User: The target is an alcohol dehydrogenase-like N-terminal domain-containing protein from a Chloroflexota bacterium.

Target sequence: MENKSNEIIKVKKMKAIVYTKYGSPDVLQFKEVEKPTPKDNEVLVKVHAASINAADLDALRGSFQVSRKPRYKILGSDLAGRIEAVGRNVKQFQPSDEIFVDLSECGFGAFAEYVCVPEMI

Starting minibinder: MKELKEKKLKEILKYFKKKKPDKFGYFLIDSETGEIWVGRYKDGEPKILKVDDIKEAREVIKEYEKEYEKYRKENQ

The two are predicted to dock like this:
């Protein structure tokens, strides 16, 4: 159904460090991508800082833990940031809460301006 | 004033050093401006550089990889 695409909704963008194939750090790209929207059980975190750890290297190299990935993946497992928005089922957090999170088992994504994080991790 | 606000950086690094004392490289993201900065420790000196392109980020990650391997060997 394409009849509404003429008025492209102003999709908010963000900068992120992405890869589209496994490899050395040389495969990383700095790109503008869509700013995510939190699902009902997620919080949207405004990333203030991220660090590099071994899980990031494993993810980038496609070690046995990662099956084929089709498109943009955003690297980064450690983050510190502030919650900007919460999904409607979120109970334990509210906007402006500051958090530190390890995303290595929830899809990474800390090397970006924003990331959605499940409330219960 | 080209560097990320130093007070904010120290606060964030306090969390990472407390939780992850073995970290050797950092990405700092200013969500108000959309600027991405990399923090590195080279020759014992911490530096924070704005990432204008991906080259610096790649180098920081390569440096982390080398330092992490060295750290593992020294702490095993």

All structures and binding outcomes discussed here are computed, not measured.

Can the binder substitutions K20H and K23N be regarded as beneficial for engaging the target?

Reply: No, the pair is predicted to be inconsequential. Both sit in the loop before strand 1. H20 trades a salt bridge with target D102 and packing against D78 and F100 for a hydrogen bond to D78. N23 gives up a salt bridge with target D78 and only grazes S51 and I52. Gains and losses may cancel. The starting design remains the template, the best design so far, on which each variant is built.

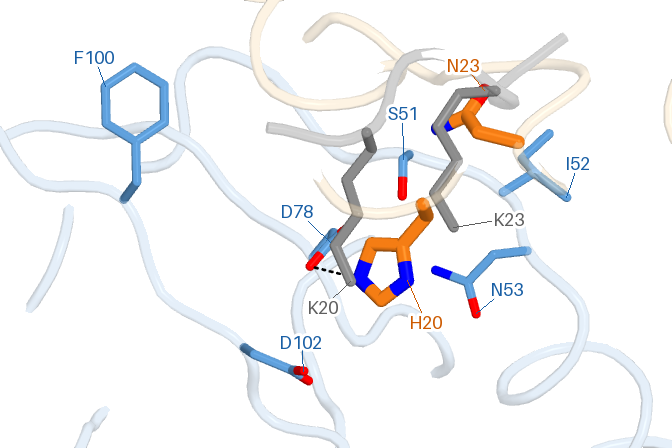
K20H and K23N near target S51, D78, F100 and D102, with old side chains gray, new ones orange and target residues blue. Only one of the repeated predictions is pictured each time, with dashes for its possible hydrogen bonds; a bond that most other predictions lack is treated as absent in the text.

User: Evaluate I29K with D53Y: better binder, worse binder, or equivalent?

Reply: A worse binder, by prediction. In strand 1, I29 rests against target V47, F111, A112 and E113 and pairs its backbone with H48, while binder loop residue D53 has no stable contact. The variant cannot be placed reliably on the target, so its contacts are unknown. A charge in that largely nonpolar patch is a plausible cause, though the substitutions are not separated.

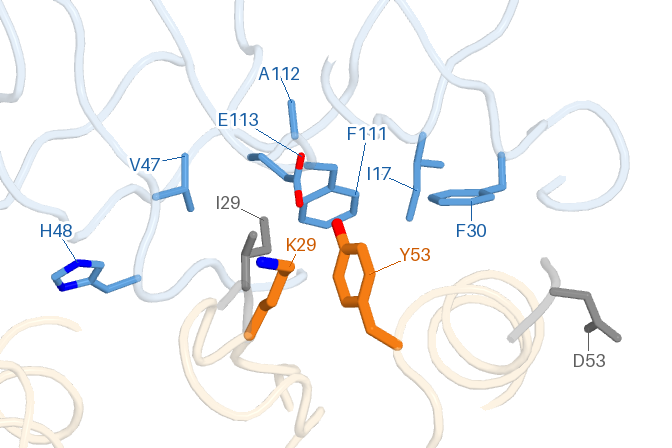
I29K and D53Y with target F30, V47, H48, F111 and A112.

User: Rank K23S against the template: which binds more strongly?

Reply: The variant is predicted to be stronger. K23 lies against target S51 and N53 and forms a salt bridge with D78, whereas serine just brushes S51 and I52. Elsewhere, binder E65 reaches target P25, but I29 loses target F111 and S31 loses its hydrogen bond to target V47. These contacts do not explain the gain, though a short side chain may suit the loop. K23S joins the template.

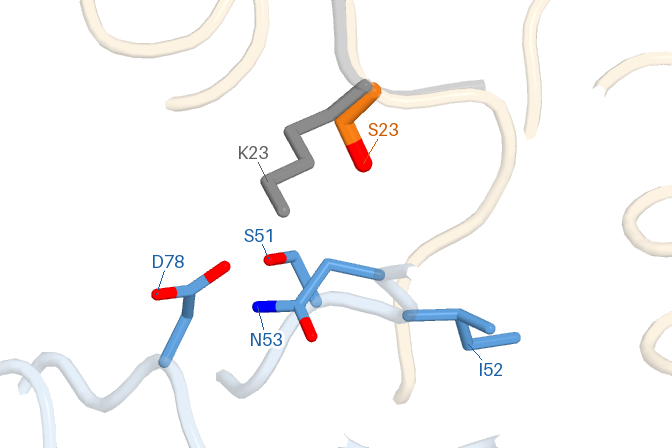
K23S beside target S51, I52, N53 and D78.

User: Would you expect K62V to help this binder engage the target?

Reply: No, it is expected to hinder engagement. K62, in helix 2, touches target P25 and forms a salt bridge with D26. Valine keeps the proline contact but has no charge to offer the aspartate, which probably accounts for the decline. Binder E65 also loses contact with target P25.

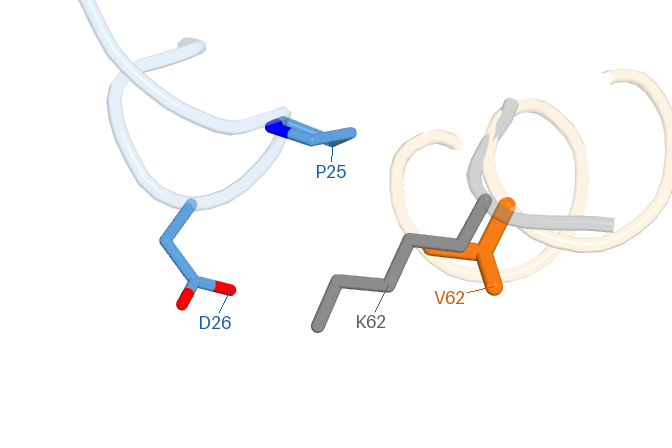
K62V beside target P25 and D26.

User: Does K62N weaken or strengthen the binder's grip?

Reply: It weakens the predicted grip. Asparagine also keeps target P25 and loses the salt bridge with D26. Since a polar and a nonpolar replacement both fall short, lysine's charge and reach seem to be what matter.

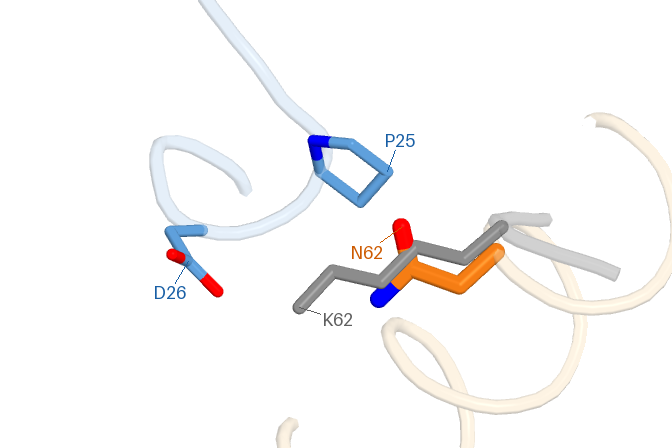
K62N beside target P25 and D26.

User: Is I29Y bad news for binding?

Reply: Yes, predicted binding suffers. In the template, I29 contacts target V47 and A112 and hydrogen-bonds to H48, backbone to backbone. Tyrosine retains only A112. Its ring may be too bulky to let the strands pair here, and a new contact between binder F24 and target N53 does not make up the difference.

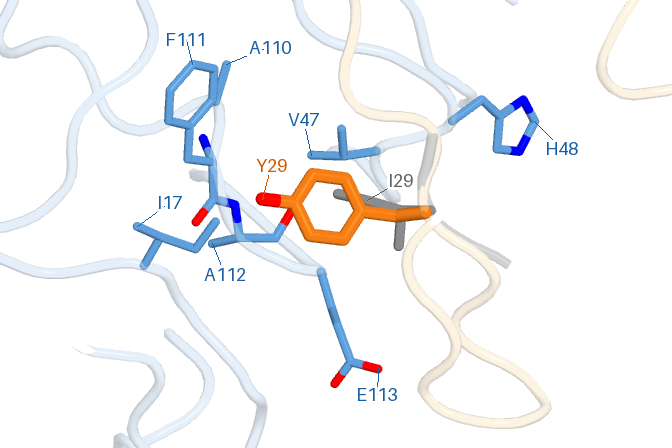
I29Y among target V47, H48, F111 and A112.

User: Can L28F with R58M be regarded as beneficial?

Reply: No, the pair is predicted to be detrimental. In binder strand 1, F28 adds target H48 to the leucine's contact with A49. In helix 2, R58 lies against target P25 and D26 and hydrogen-bonds to the backbone of target D26 and L28, whereas methionine merely touches that leucine. Binder I61, Y64 and Y68 also shed contacts. The lost hydrogen bonds are a likely cause, but neither substitution is tested alone.

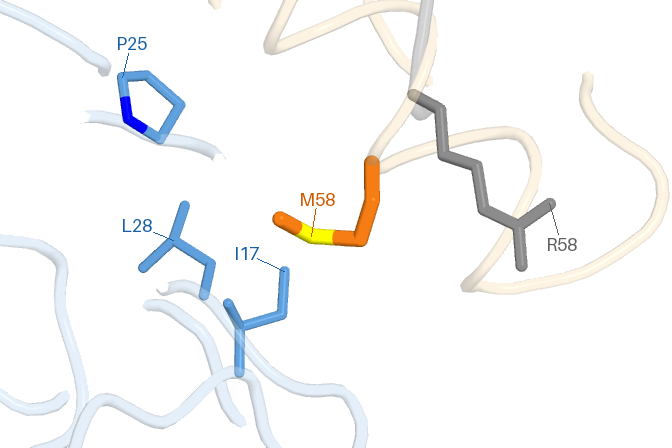
R58M near target I17, P25 and L28, with the old binder laid onto the new pose.

User: Evaluate Y26F with F27V: better, worse, or equivalent?

Reply: A better binder, as modelled. Both are in strand 1. Y26 leans on target S51, while F26 only skims A50, S51 and I52. V27 loses the phenylalanine's contact with target I17 but keeps I52, F111 and the backbone bond to A50. In helix 1, K8 gains a salt bridge with target E98 and I12 reaches target A80 and F100, although binder F16 and K20 lose some packing. Smaller side chains may let the binder settle differently, but the credit belongs to the pair. Both enter the template.

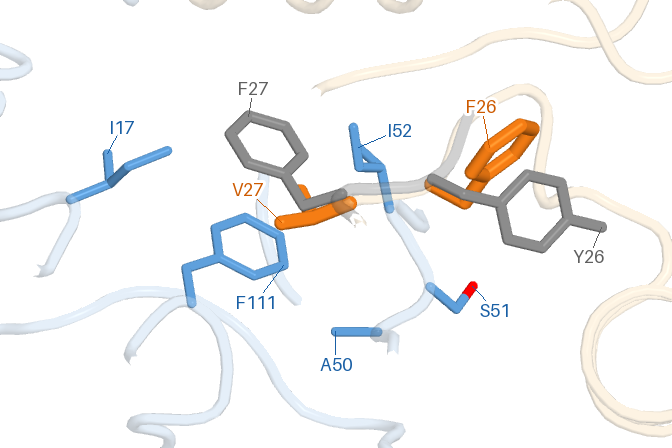
Y26F and F27V with target I17, A50, S51, I52 and F111.

User: Rank G25I against the template: which binds more strongly?

Reply: The template, by a large predicted margin. G25, in strand 1, forms a backbone hydrogen bond with target I52. Isoleucine keeps it and adds side-chain contact there, but binder S23 loses the hydrogen bond it now makes to target S51, and binder I36 leaves target K15 and A16. A side chain here may strain the strand or displace its neighbours.

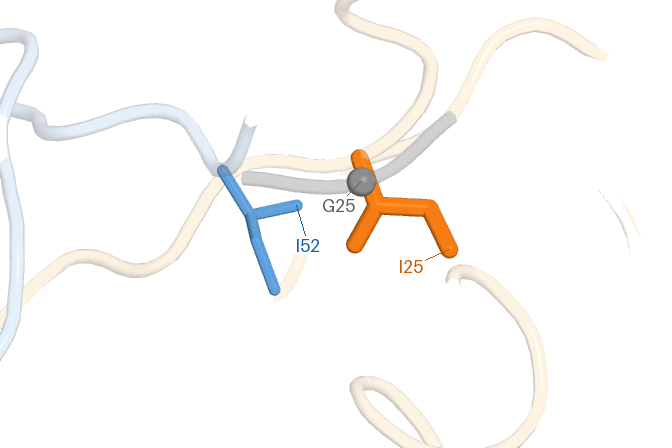
G25I beside target I52.

User: Would you expect T33W with I54V to help?

Reply: No, the pair is expected to hinder engagement severely. Loop residue T33 grazes target K15, and tryptophan finds no lasting partner. In helix 2, I54 contacts target L28, Q29 and F30, and valine drops Q29. Farther away, binder S23 and G25 lose their hydrogen bonds to the target's S51 and I52 stretch. That loosening may explain the size of the loss, but it cannot be assigned to either substitution.

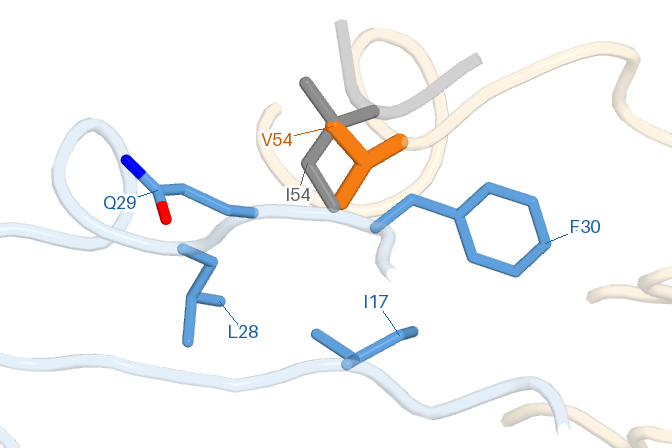
I54V with target I17, L28, Q29 and F30.

User: Does I61V weaken or strengthen the grip?

Reply: Neither, the computed grip is essentially unchanged. I61, in helix 2, touches target P25 and I52, while valine touches target P25 and L28. One nonpolar contact replaces another, apparently an even trade. The template keeps I61.

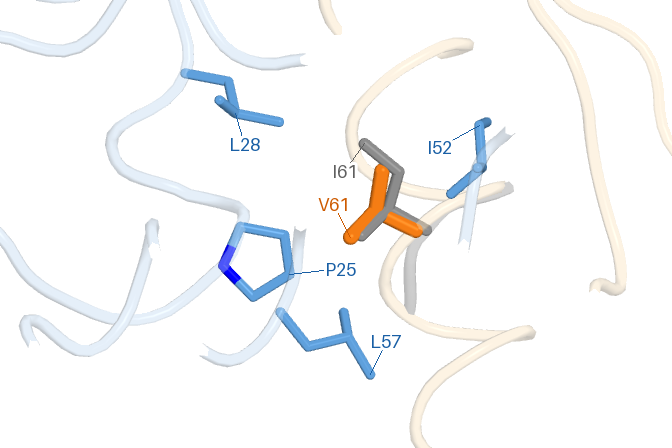
I61V among target P25, L28, I52 and L57.

User: Is Y64I bad news for binding?

Reply: No, good news: predicted binding rises greatly. Y64, in helix 2, contacts target I52, N53 and L57 and hydrogen-bonds to the backbone of A54. Isoleucine keeps only I52. Meanwhile binder D22 comes against target A54 and I29 regains target A112, though S23 loses a hydrogen bond to the backbone of target I52. Removing the ring may let the binder's loop sit closer, but the contacts alone do not explain so large a gain. Y64I is carried forward.

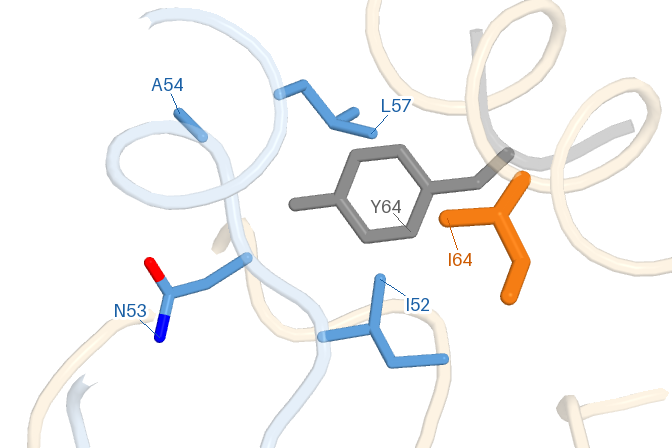
Y64I with target I52, N53, A54 and L57.

User: Can R58E be regarded as beneficial?

Reply: No, it is predicted to be detrimental. Glutamate still lies against target P25 and D26, but it cannot donate arginine's hydrogen bonds to the backbone of target D26 and L28. It also puts a negative charge near D26. Both effects probably contribute.

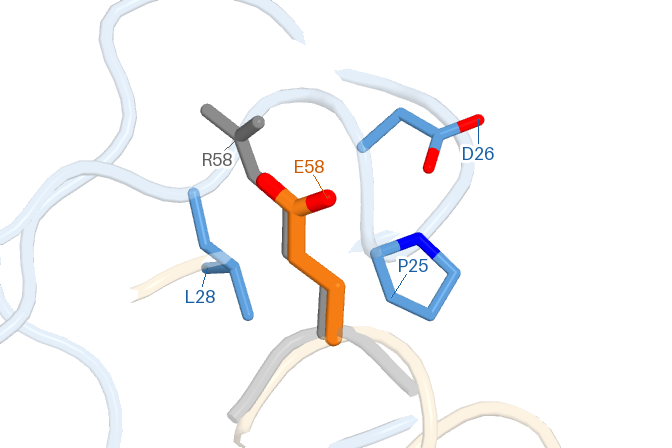
R58E beside target P25, D26 and L28.

User: Evaluate D53F: better, worse, or equivalent?

Reply: A worse binder in the predictions. Aspartate and phenylalanine alike make only glancing contact with target F30 from this loop, so the ring adds no real packing. Elsewhere, binder K19 loses a salt bridge with target D78. The local contacts leave the result unexplained.

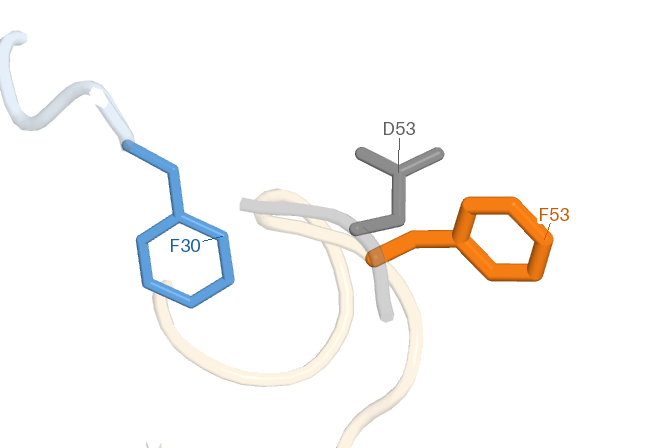
D53F near target F30.

User: Rank G25L against the template: which is stronger?

Reply: The template is predicted to bind far more strongly. Like isoleucine, leucine keeps the backbone bond to target I52 and adds packing there, while other contacts break: binder I12 with target A80, K19 with target D78, and D22 with target A54. Some new contacts form too, yet both bulky replacements fare badly, suggesting that this spot needs glycine's small size or backbone freedom.

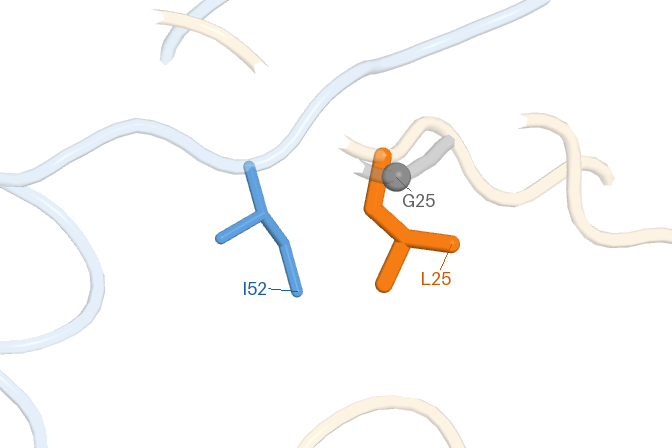
G25L beside target I52.

User: Would you expect V27S to help?

Reply: No, it is expected to hinder engagement greatly. Serine keeps valine's backbone bond to target A50 and still touches I52 and F111. Along the strand, however, binder I29 loses target V47 and its backbone bond to H48, and binder K19 loses its salt bridge with target D78. A hydroxyl is probably a poor match for nonpolar surroundings that accept valine or phenylalanine.

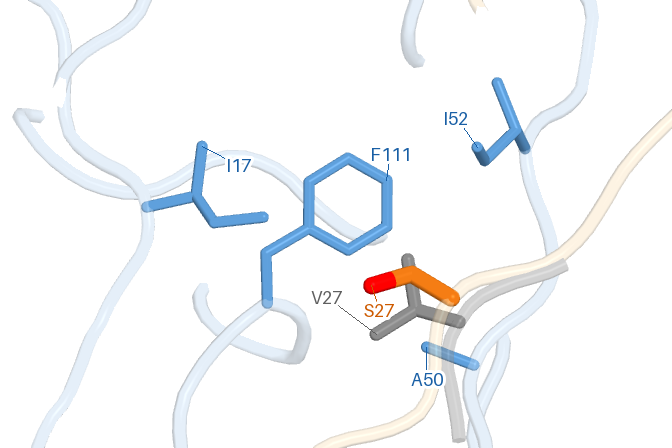
V27S among target I17, A50, I52 and F111.

User: Does S23V with R58K weaken or strengthen the grip?

Reply: Neither, the modelled grip is about the same. V23 replaces serine's hydrogen bond to target S51 with packing against it. K58 preserves arginine's hydrogen bonds to the backbone of target D26 and L28, which suggests that either positive donor can serve, though the two substitutions could offset each other. The template is unchanged.

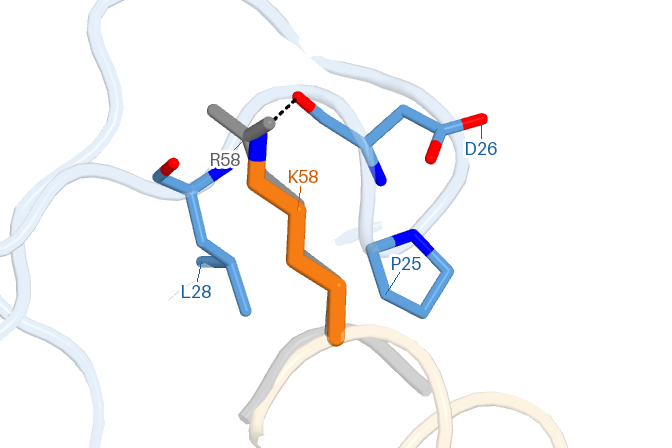
R58K beside target P25, D26 and L28.

User: Which design comes out best overall?

Reply: The one carrying K23S, Y26F, F27V and Y64I. It is predicted to bind far better than the starting design, and its interface is modelled with confidence.

Its sequence is: MKELKEKKLKEILKYFKKKKPDSFGFVLIDSETGEIWVGRYKDGEPKILKVDDIKEAREVIKEIEKEYEKYRKENQ

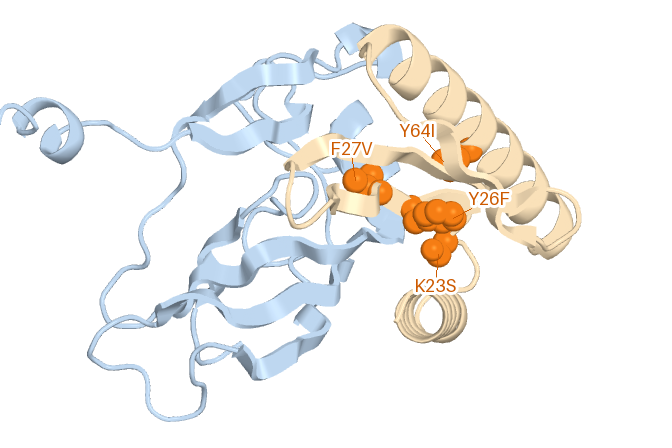
The whole final complex, with the target pale blue, the binder pale orange and side chains that differ from the start as orange spheres.

User: What does this target want from a binder?

Reply: The predictions favor a binder strand that pairs its backbone with target H48, A50 and I52. Along it, they prefer glycine at 25, a nonpolar residue such as valine at 27 against target I52 and F111, and isoleucine at 29 against target V47 and A112.

In helix 2, they favor positive side chains near target D26: arginine or perhaps lysine at 58 for hydrogen bonds to the backbone, and lysine at 62 for the salt bridge. Isoleucine is much preferred to tyrosine at 64, while 61 accepts isoleucine or valine. In the loop, serine beats lysine at 23. Helix 1 sets I12 and F16 against target F100, with nearby lysines meeting target D78, E98 and D102, although no variant alters that helix.

The predictions argue against bulk at 25, a small polar group at 27, tyrosine and probably charge at 29, phenylalanine at 53, an acid at 58 and loss of the charge at 62. They favor side chains that leave the strand pairing and its neighbours well seated, even over those that touch more of the target.